# Mutating a nanobody against a BrnT family toxin

The target is a BrnT family toxin from Pseudomonadota, or possibly one domain of it.

Target sequence: MNLDWDEEKRRATLAHRELDFADCAEVFADVTFEFPDKRKDYGEARTVCIGFLKNRMVAVVYMQRGDTRRIISMRKCNEREIKIYRERLAG

Starting nanobody, numbered sequentially along its chain: QWQLVESGGGLVQAGGSLRLSCTASGFTIRRNTFGWYRQTAGNEREWVAFITNGGNIGYADSVKGRFTISRDNAKNTVYLQMNSLKPEDTAVYYCATRDRSYGRRKSWGQGTPVTVSS

Backbone model:
Amino acid sequence: MNLDWDEEKRRATLAHRELDFADCAEVFADVTFEFPDKRKDYGEARTVCIGFLKNRMVAVVYMQRGDTRRIISMRKCNEREIKIYRERLAG
Amino acid sequence: QWQLVESGGGLVQAGGSLRLSCTASGFTIRRNTFGWYRQTAGNEREWVAFITNGGNIGYADSVKGRFTISRDNAKNTVYLQMNSLKPEDTAVYYCATRDRSYGRRKSWGQGTPVTVSS
């Protein structure tokens, strides 16, 4: 599986959120909760991936293009999301 | 046959420490998320900690700073190091696992009792 992204978006996200799109391989290799991004786009379908990076829950939005995932955005989960997904792991 | 076996429980004085082990047989744990849970008589099982297949960790507020979860995939074992034990930590401790895919049923061990005396 390969990753790509808009490099300017990656730099901005790294600078402002301290999250690097290049680390998404670590997110995808661990437990994830995935669902389609319900907002319609006139382009390709987007997937929301809730997972972990360096012991922090993150939300990654990506588009699947064959063997490549194009990373659209990455952010820290808020408190409501953390509670929801911890409960799903705890069960 | 899938099995999880907890061990390491016992009687300990308040302030003491115990290390619990959860050993899997019949499968390798590399792709599994594990949790530790505890239960007192008449109550629901309470989540204590999780460790994901990638090594990401969470703790219940009641044990944060005192308990440490870890895993050793080569030994097919998950651990719970319990320090600064309190009488309210008295319970039967269970480990449980799921595949990294959400929605799968949990598999439970038989439990190991822990008693913390004051």

Every structure and outcome here reflects how a prediction model sees the interface, and none comes from an experiment.

## T33->P

Problem: T33, in the binder's CDR1, only grazes target V31 and L89. What happens if it becomes proline?

Solution: The predicted loss is large, and the starting sequence remains the working design. The model cannot place the mutant reliably. Proline may distort the backbone where CDR1 joins the framework.

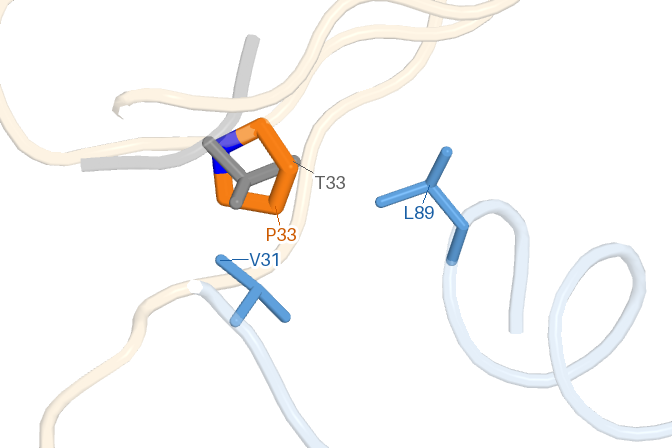
T33->P with target V31 and L89, showing the old side chain in gray, the new one in orange and target residues in blue. Only one of the repeated predictions is pictured each time, with dashes for its possible hydrogen bonds; some don't hold up in repeat predictions, and the text doesn't count them.

## I57->T

Problem: The backbone of binder I57, in CDR2, hydrogen-bonds to target N55. How does threonine fare here?

Solution: The mutant is more likely to bind, by the model, and becomes the working design. T57 makes the same backbone bond, so the contacts do not explain the gain. A small polar side chain may simply suit a polar neighbor.

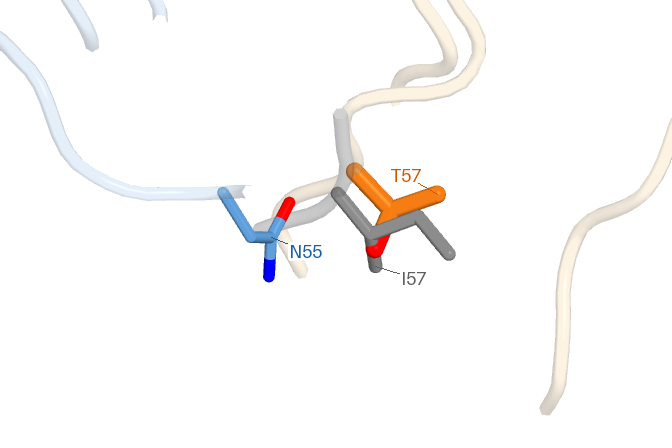
I57->T beside target N55.

## N53->Q and R100->S

Problem: Binder N53, in CDR2, hydrogen-bonds to the backbone of target A29 and V31, rests against target D30 and bonds to it through its own backbone. Binder R100, in CDR3, bonds to the backbone of target F28 and D30 and leans on V31. What do glutamine and serine do in their places?

Solution: The prediction is essentially unchanged, and neither mutation is kept. Q53 retains only the bond to target A29, S100 has no lasting contact, and binder T33 settles against target L89. The arginine's contacts appear dispensable, at least in this pairing.

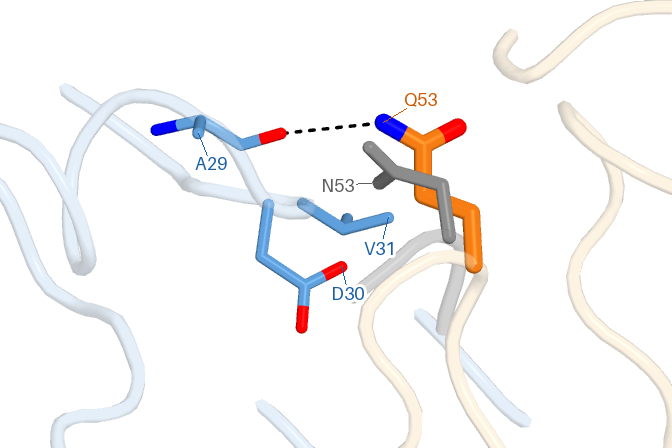
N53->Q with target A29, D30 and V31.

## T52->M and Y102->V

Problem: In the binder's CDR2, T52 hydrogen-bonds to target D30 and nestles against V31 and F52. In its CDR3, Y102 lies against target F33. What follows from methionine at 52 and valine at 102?

Solution: By the model, this mutant is far less likely to bind, and it is dropped. No dependable binding position emerges. Methionine is longer than threonine and lacks its hydroxyl, which could spoil a snug polar site, but either mutation may be responsible.

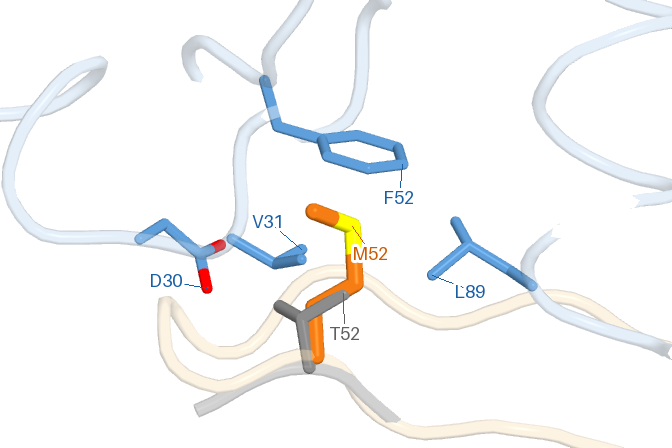
T52->M laid onto the earlier design's pose, with target D30, V31, F52 and L89.

## F50->R

Problem: The ring of binder F50, in CDR2, sits against target F52, R86 and L89. What is the effect of arginine here?

Solution: A large predicted loss follows, so F50 stays. The model finds no convincing arrangement of the complex. Arginine probably fits poorly because it brings charge into a largely hydrophobic patch, beside the already positive target R86.

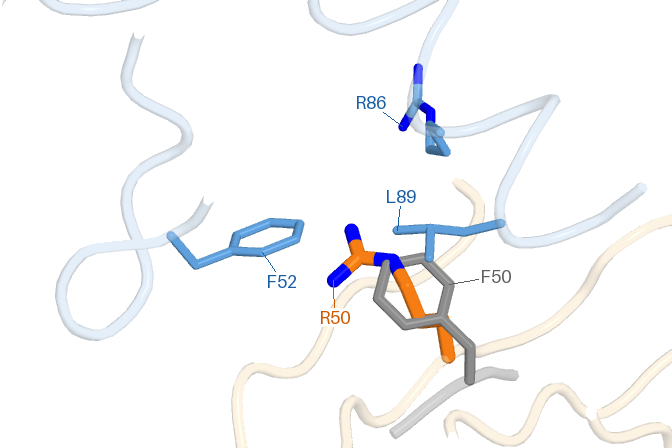
F50->R with target F52, R86 and L89.

## R100->E

Problem: Binder R100 hydrogen-bonds to the backbone of target F28 and D30 and touches V31. What happens when glutamate reverses its charge?

Solution: The model rates the mutant less likely to bind, and R100 is retained. E100 holds no consistent contact, although binder T33 now meets target L89 and binder F50 meets target Y85. Serine also gave up the arginine's contacts, with no net cost in its double mutant, so the trouble may be longer-range repulsion from target D30.

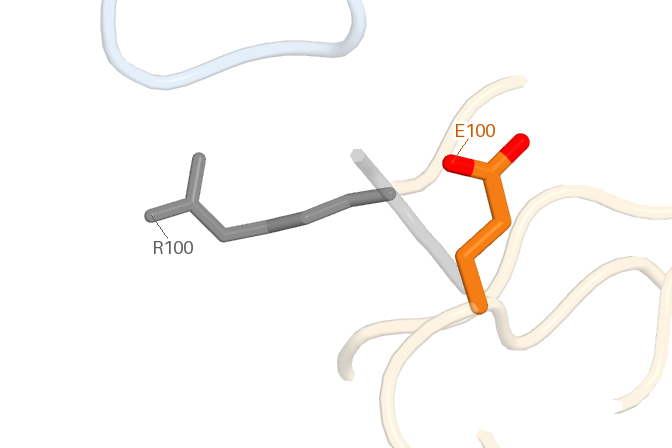
R100->E with the old binder laid onto the new pose and no target residue near enough to draw.

## G54->Y and N56->S

Problem: In the binder's CDR2, the backbone of G54 hydrogen-bonds to target D30. Binder N56 bonds to target D30 and the backbone of N55, and rests on F52. How do tyrosine at 54 and serine at 56 fare?

Solution: The pair brings a large predicted loss and is discarded. The binder's placement becomes uncertain. Tyrosine may strain a turn suited to glycine, and serine may be too short to reach asparagine's partners, but the effects cannot be separated.

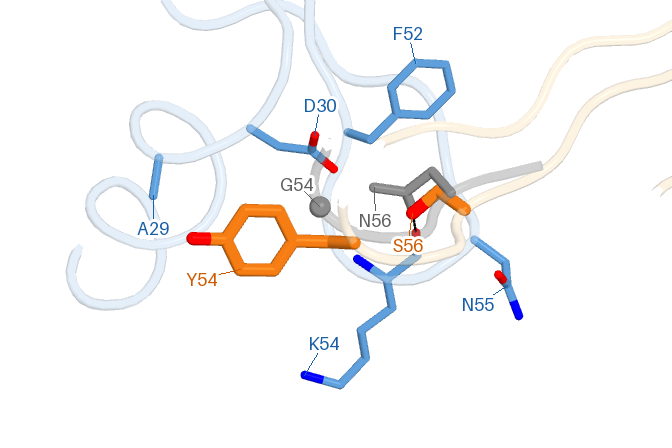
G54->Y and N56->S with target A29, D30, F52, K54 and N55.

## T33->I and Y102->P

Problem: Binder T33 lightly brushes target V31 and L89, while binder Y102 leans on target F33. What comes of isoleucine at 33 and proline at 102?

Solution: The result is a predicted gain, and both mutations join I57->T in the working design. I33 presses against target V31, P102 makes no persistent contact, and binder T57 adds a side-chain hydrogen bond to target N55. Isoleucine plausibly gives the valine a better hydrophobic partner, while proline may stiffen CDR3. Neither can be credited alone.

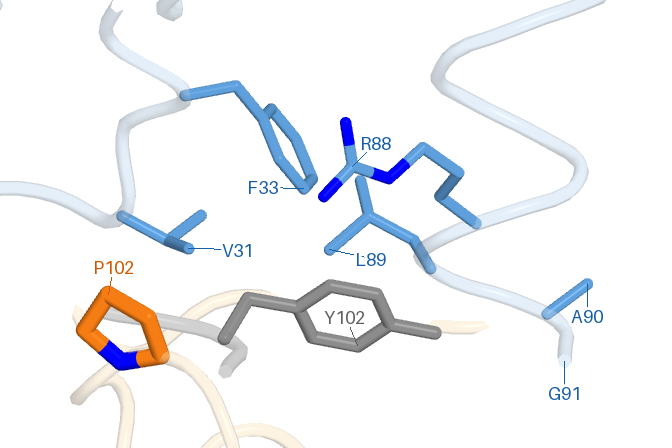
Y102->P with target V31, F33, R88, L89, A90 and G91.

## G54->H and R98->Y

Problem: Binder G54 bonds through its backbone to target D30, and binder R98, in CDR3, just reaches target R88 and L89. What if they become histidine and tyrosine?

Solution: The mutant is much less likely to bind, by the model, and is set aside. H54 keeps the backbone bond, touches target A29 and D30, and bonds to the A29 backbone. Y98 rests on target L89 and bonds to its backbone. These added contacts do not explain the loss. Both mutants that replace G54 fare badly, hinting that the turn needs glycine's flexibility, though each carries another mutation.

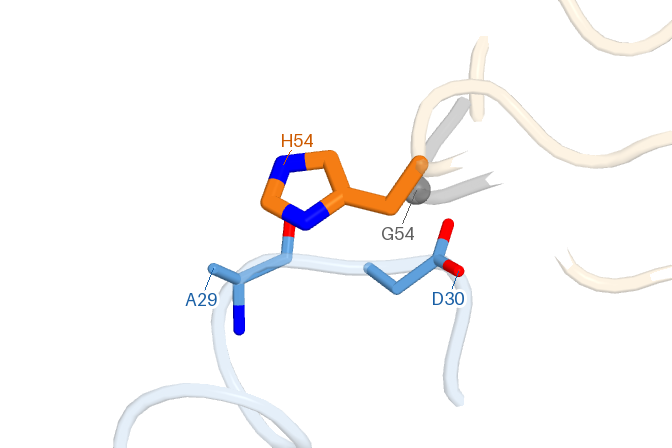
G54->H beside target A29 and D30.

## N53->P and K106->Y

Problem: Binder N53 hydrogen-bonds along target A29, D30 and V31. Binder K106, in CDR3, bonds to the backbone of target A90. How does the design respond to proline at 53 and tyrosine at 106?

Solution: It suffers a large predicted loss, so the working design stands. P53 touches target V31, Y106 lies against target A90 and G91, and the binder shifts. Binder N56 and R98 gain bonds to the backbone of target K54 and R88, respectively, but framework residues Y37 and W47 lose their hold on target A90. Losing that hold and the bonds at position 53 probably outweighs the additions.

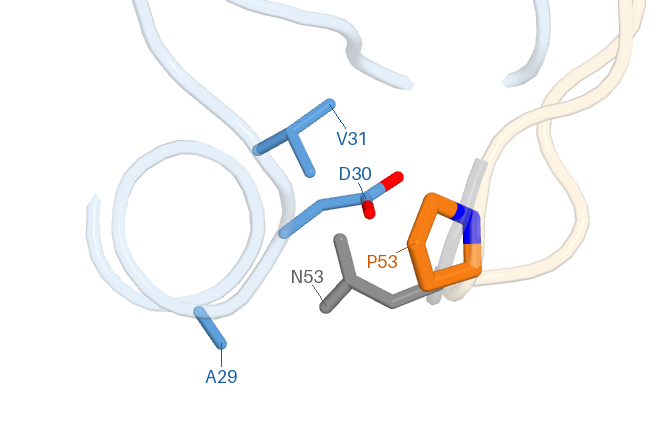
N53->P with target A29, D30 and V31.

## N53->K

Problem: Binder N53 bonds to the backbone of target A29 and V31 with its side chain, and to target D30 with its backbone. What does lysine do next to this acidic residue?

Solution: Binding becomes less likely in the model's view, and N53 stays. K53 lies against target D30 without the hydrogen bonds, and binder R100 loses a bond to the backbone of target A29. The site seems to prefer an amide that can bond to backbone, as glutamine also does, over an opposite charge.

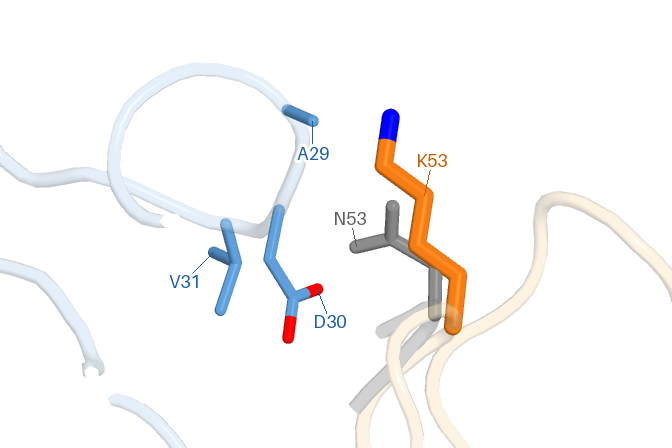
N53->K with target A29, D30 and V31.

## T52->D

Problem: Binder T52 hydrogen-bonds to target D30 and fits against V31 and F52. How does aspartate compare?

Solution: It produces a large predicted loss and is not adopted. The model settles on no reliable complex. Aspartate likely repels target D30 and offers its hydrophobic neighbors a poor partner. Like methionine, it lacks threonine's compact pairing of hydroxyl and methyl groups.

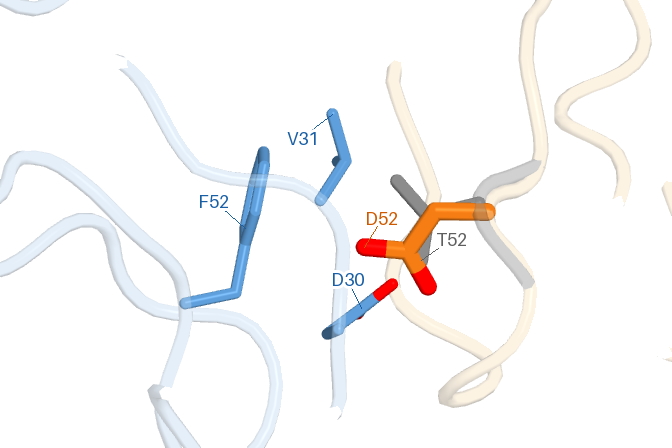
T52->D laid onto the earlier design's pose, with target D30, V31 and F52.

## N53->P and K106->L

Problem: Binder N53 bonds to target A29, D30 and V31, and binder K106 to the backbone of target A90. What happens with proline at 53 and leucine at 106?

Solution: This mutant is less likely to bind, by the model, and is not carried forward. P53 only skims target D30, and L106 scarcely reaches target A90. Proline has neither a backbone NH nor a side-chain amide to donate hydrogen bonds, a plausible cause, though leucine may contribute.

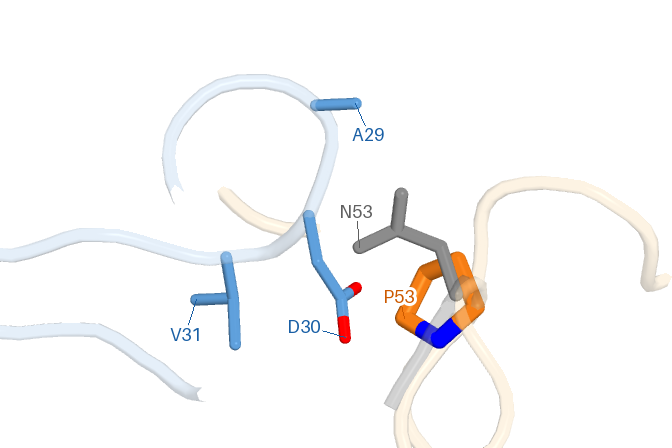
N53->P beside target A29, D30 and V31.

## N56->T

Problem: Binder N56 bridges target D30 and the backbone of N55 with hydrogen bonds while touching F52. What changes with threonine?

Solution: The model predicts a loss, so N56 remains. T56 still touches target F52 but forms neither bond. Binder F50 and T52 lose their packing against target F52, as does binder Y37 against target A90. The shorter, branched side chain probably cannot span the polar partners, loosening the surrounding fit.

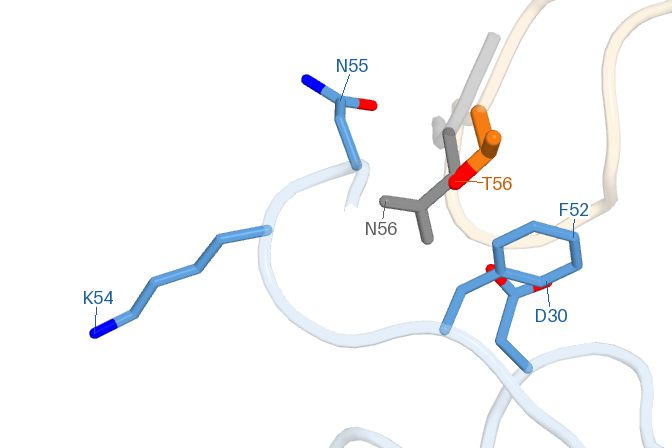
N56->T with target D30, F52, K54 and N55.

## N56->Q

Problem: The amide of binder N56 bonds to target D30 and the N55 backbone, next to its contact with F52. What if glutamine extends it by one carbon?

Solution: The outcome is a predicted loss, and the working design is unchanged. Q56 keeps only the contact with target F52. Binder T57 gains a backbone bond to target R86, but binder Y37, F50 and T52 lose the same packing as with threonine. Reach appears to matter as well as chemistry.

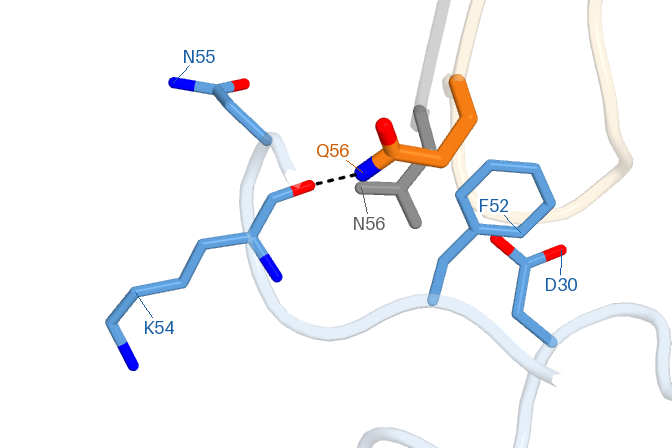
N56->Q with target D30, F52, K54 and N55.

## K106->W

Problem: Binder K106 hydrogen-bonds to the backbone of target A90. How does tryptophan fare there?

Solution: The mutant is about as likely to bind, by the model, and K106 is kept. W106 only brushes target L89, A90 and G91, and binder Y37 no longer packs against target A90. The lysine's bond seems to matter little, which points toward proline in the N53->P mutants without proving it responsible.

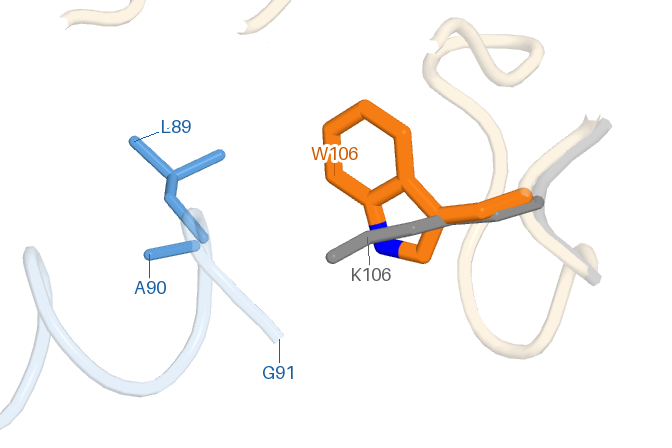
K106->W with target L89, A90 and G91.

## The final design and what the target wants

The best design carries T33->I, I57->T and Y102->P. By the model, it is far more likely to bind than the starting nanobody, and its interface is predicted with confidence.

Final sequence: QWQLVESGGGLVQAGGSLRLSCTASGFTIRRNIFGWYRQTAGNEREWVAFITNGGNTGYADSVKGRFTISRDNAKNTVYLQMNSLKPEDTAVYYCATRDRSPGRRKSWGQGTPVTVSS

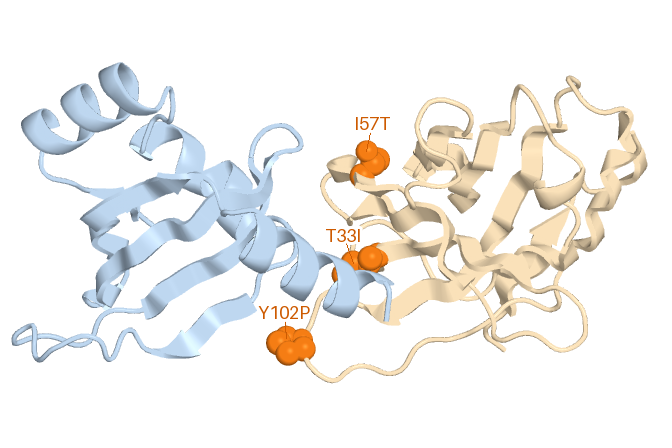
The whole final complex, with the target pale blue, the binder pale orange and the side chains that differ from the start as orange spheres.

The predictions favor a binder whose CDR2 surrounds target D30 with compact, neutral hydrogen-bond donors. That means threonine at 52, an amide at 53, asparagine at 56 and probably glycine at 54. Threonine is preferred to isoleucine at binder position 57, beside target N55.

They also favor hydrophobic contact alongside this polar network. Binder F50 meets target F52, R86 and L89, while framework Y37 and W47 hold target A90. Binder I33, against target V31, is favored together with P102 in CDR3. Binder positions 100 and 106 appear more tolerant.

The predictions argue against proline at binder position 33 and probably 53, arginine at 50, lysine at 53, acidic residues at 52 or 100, and a shorter or longer side chain at 56. Added contacts alone do not ensure a predicted gain, and the favored designs all preserve the close fit around target D30.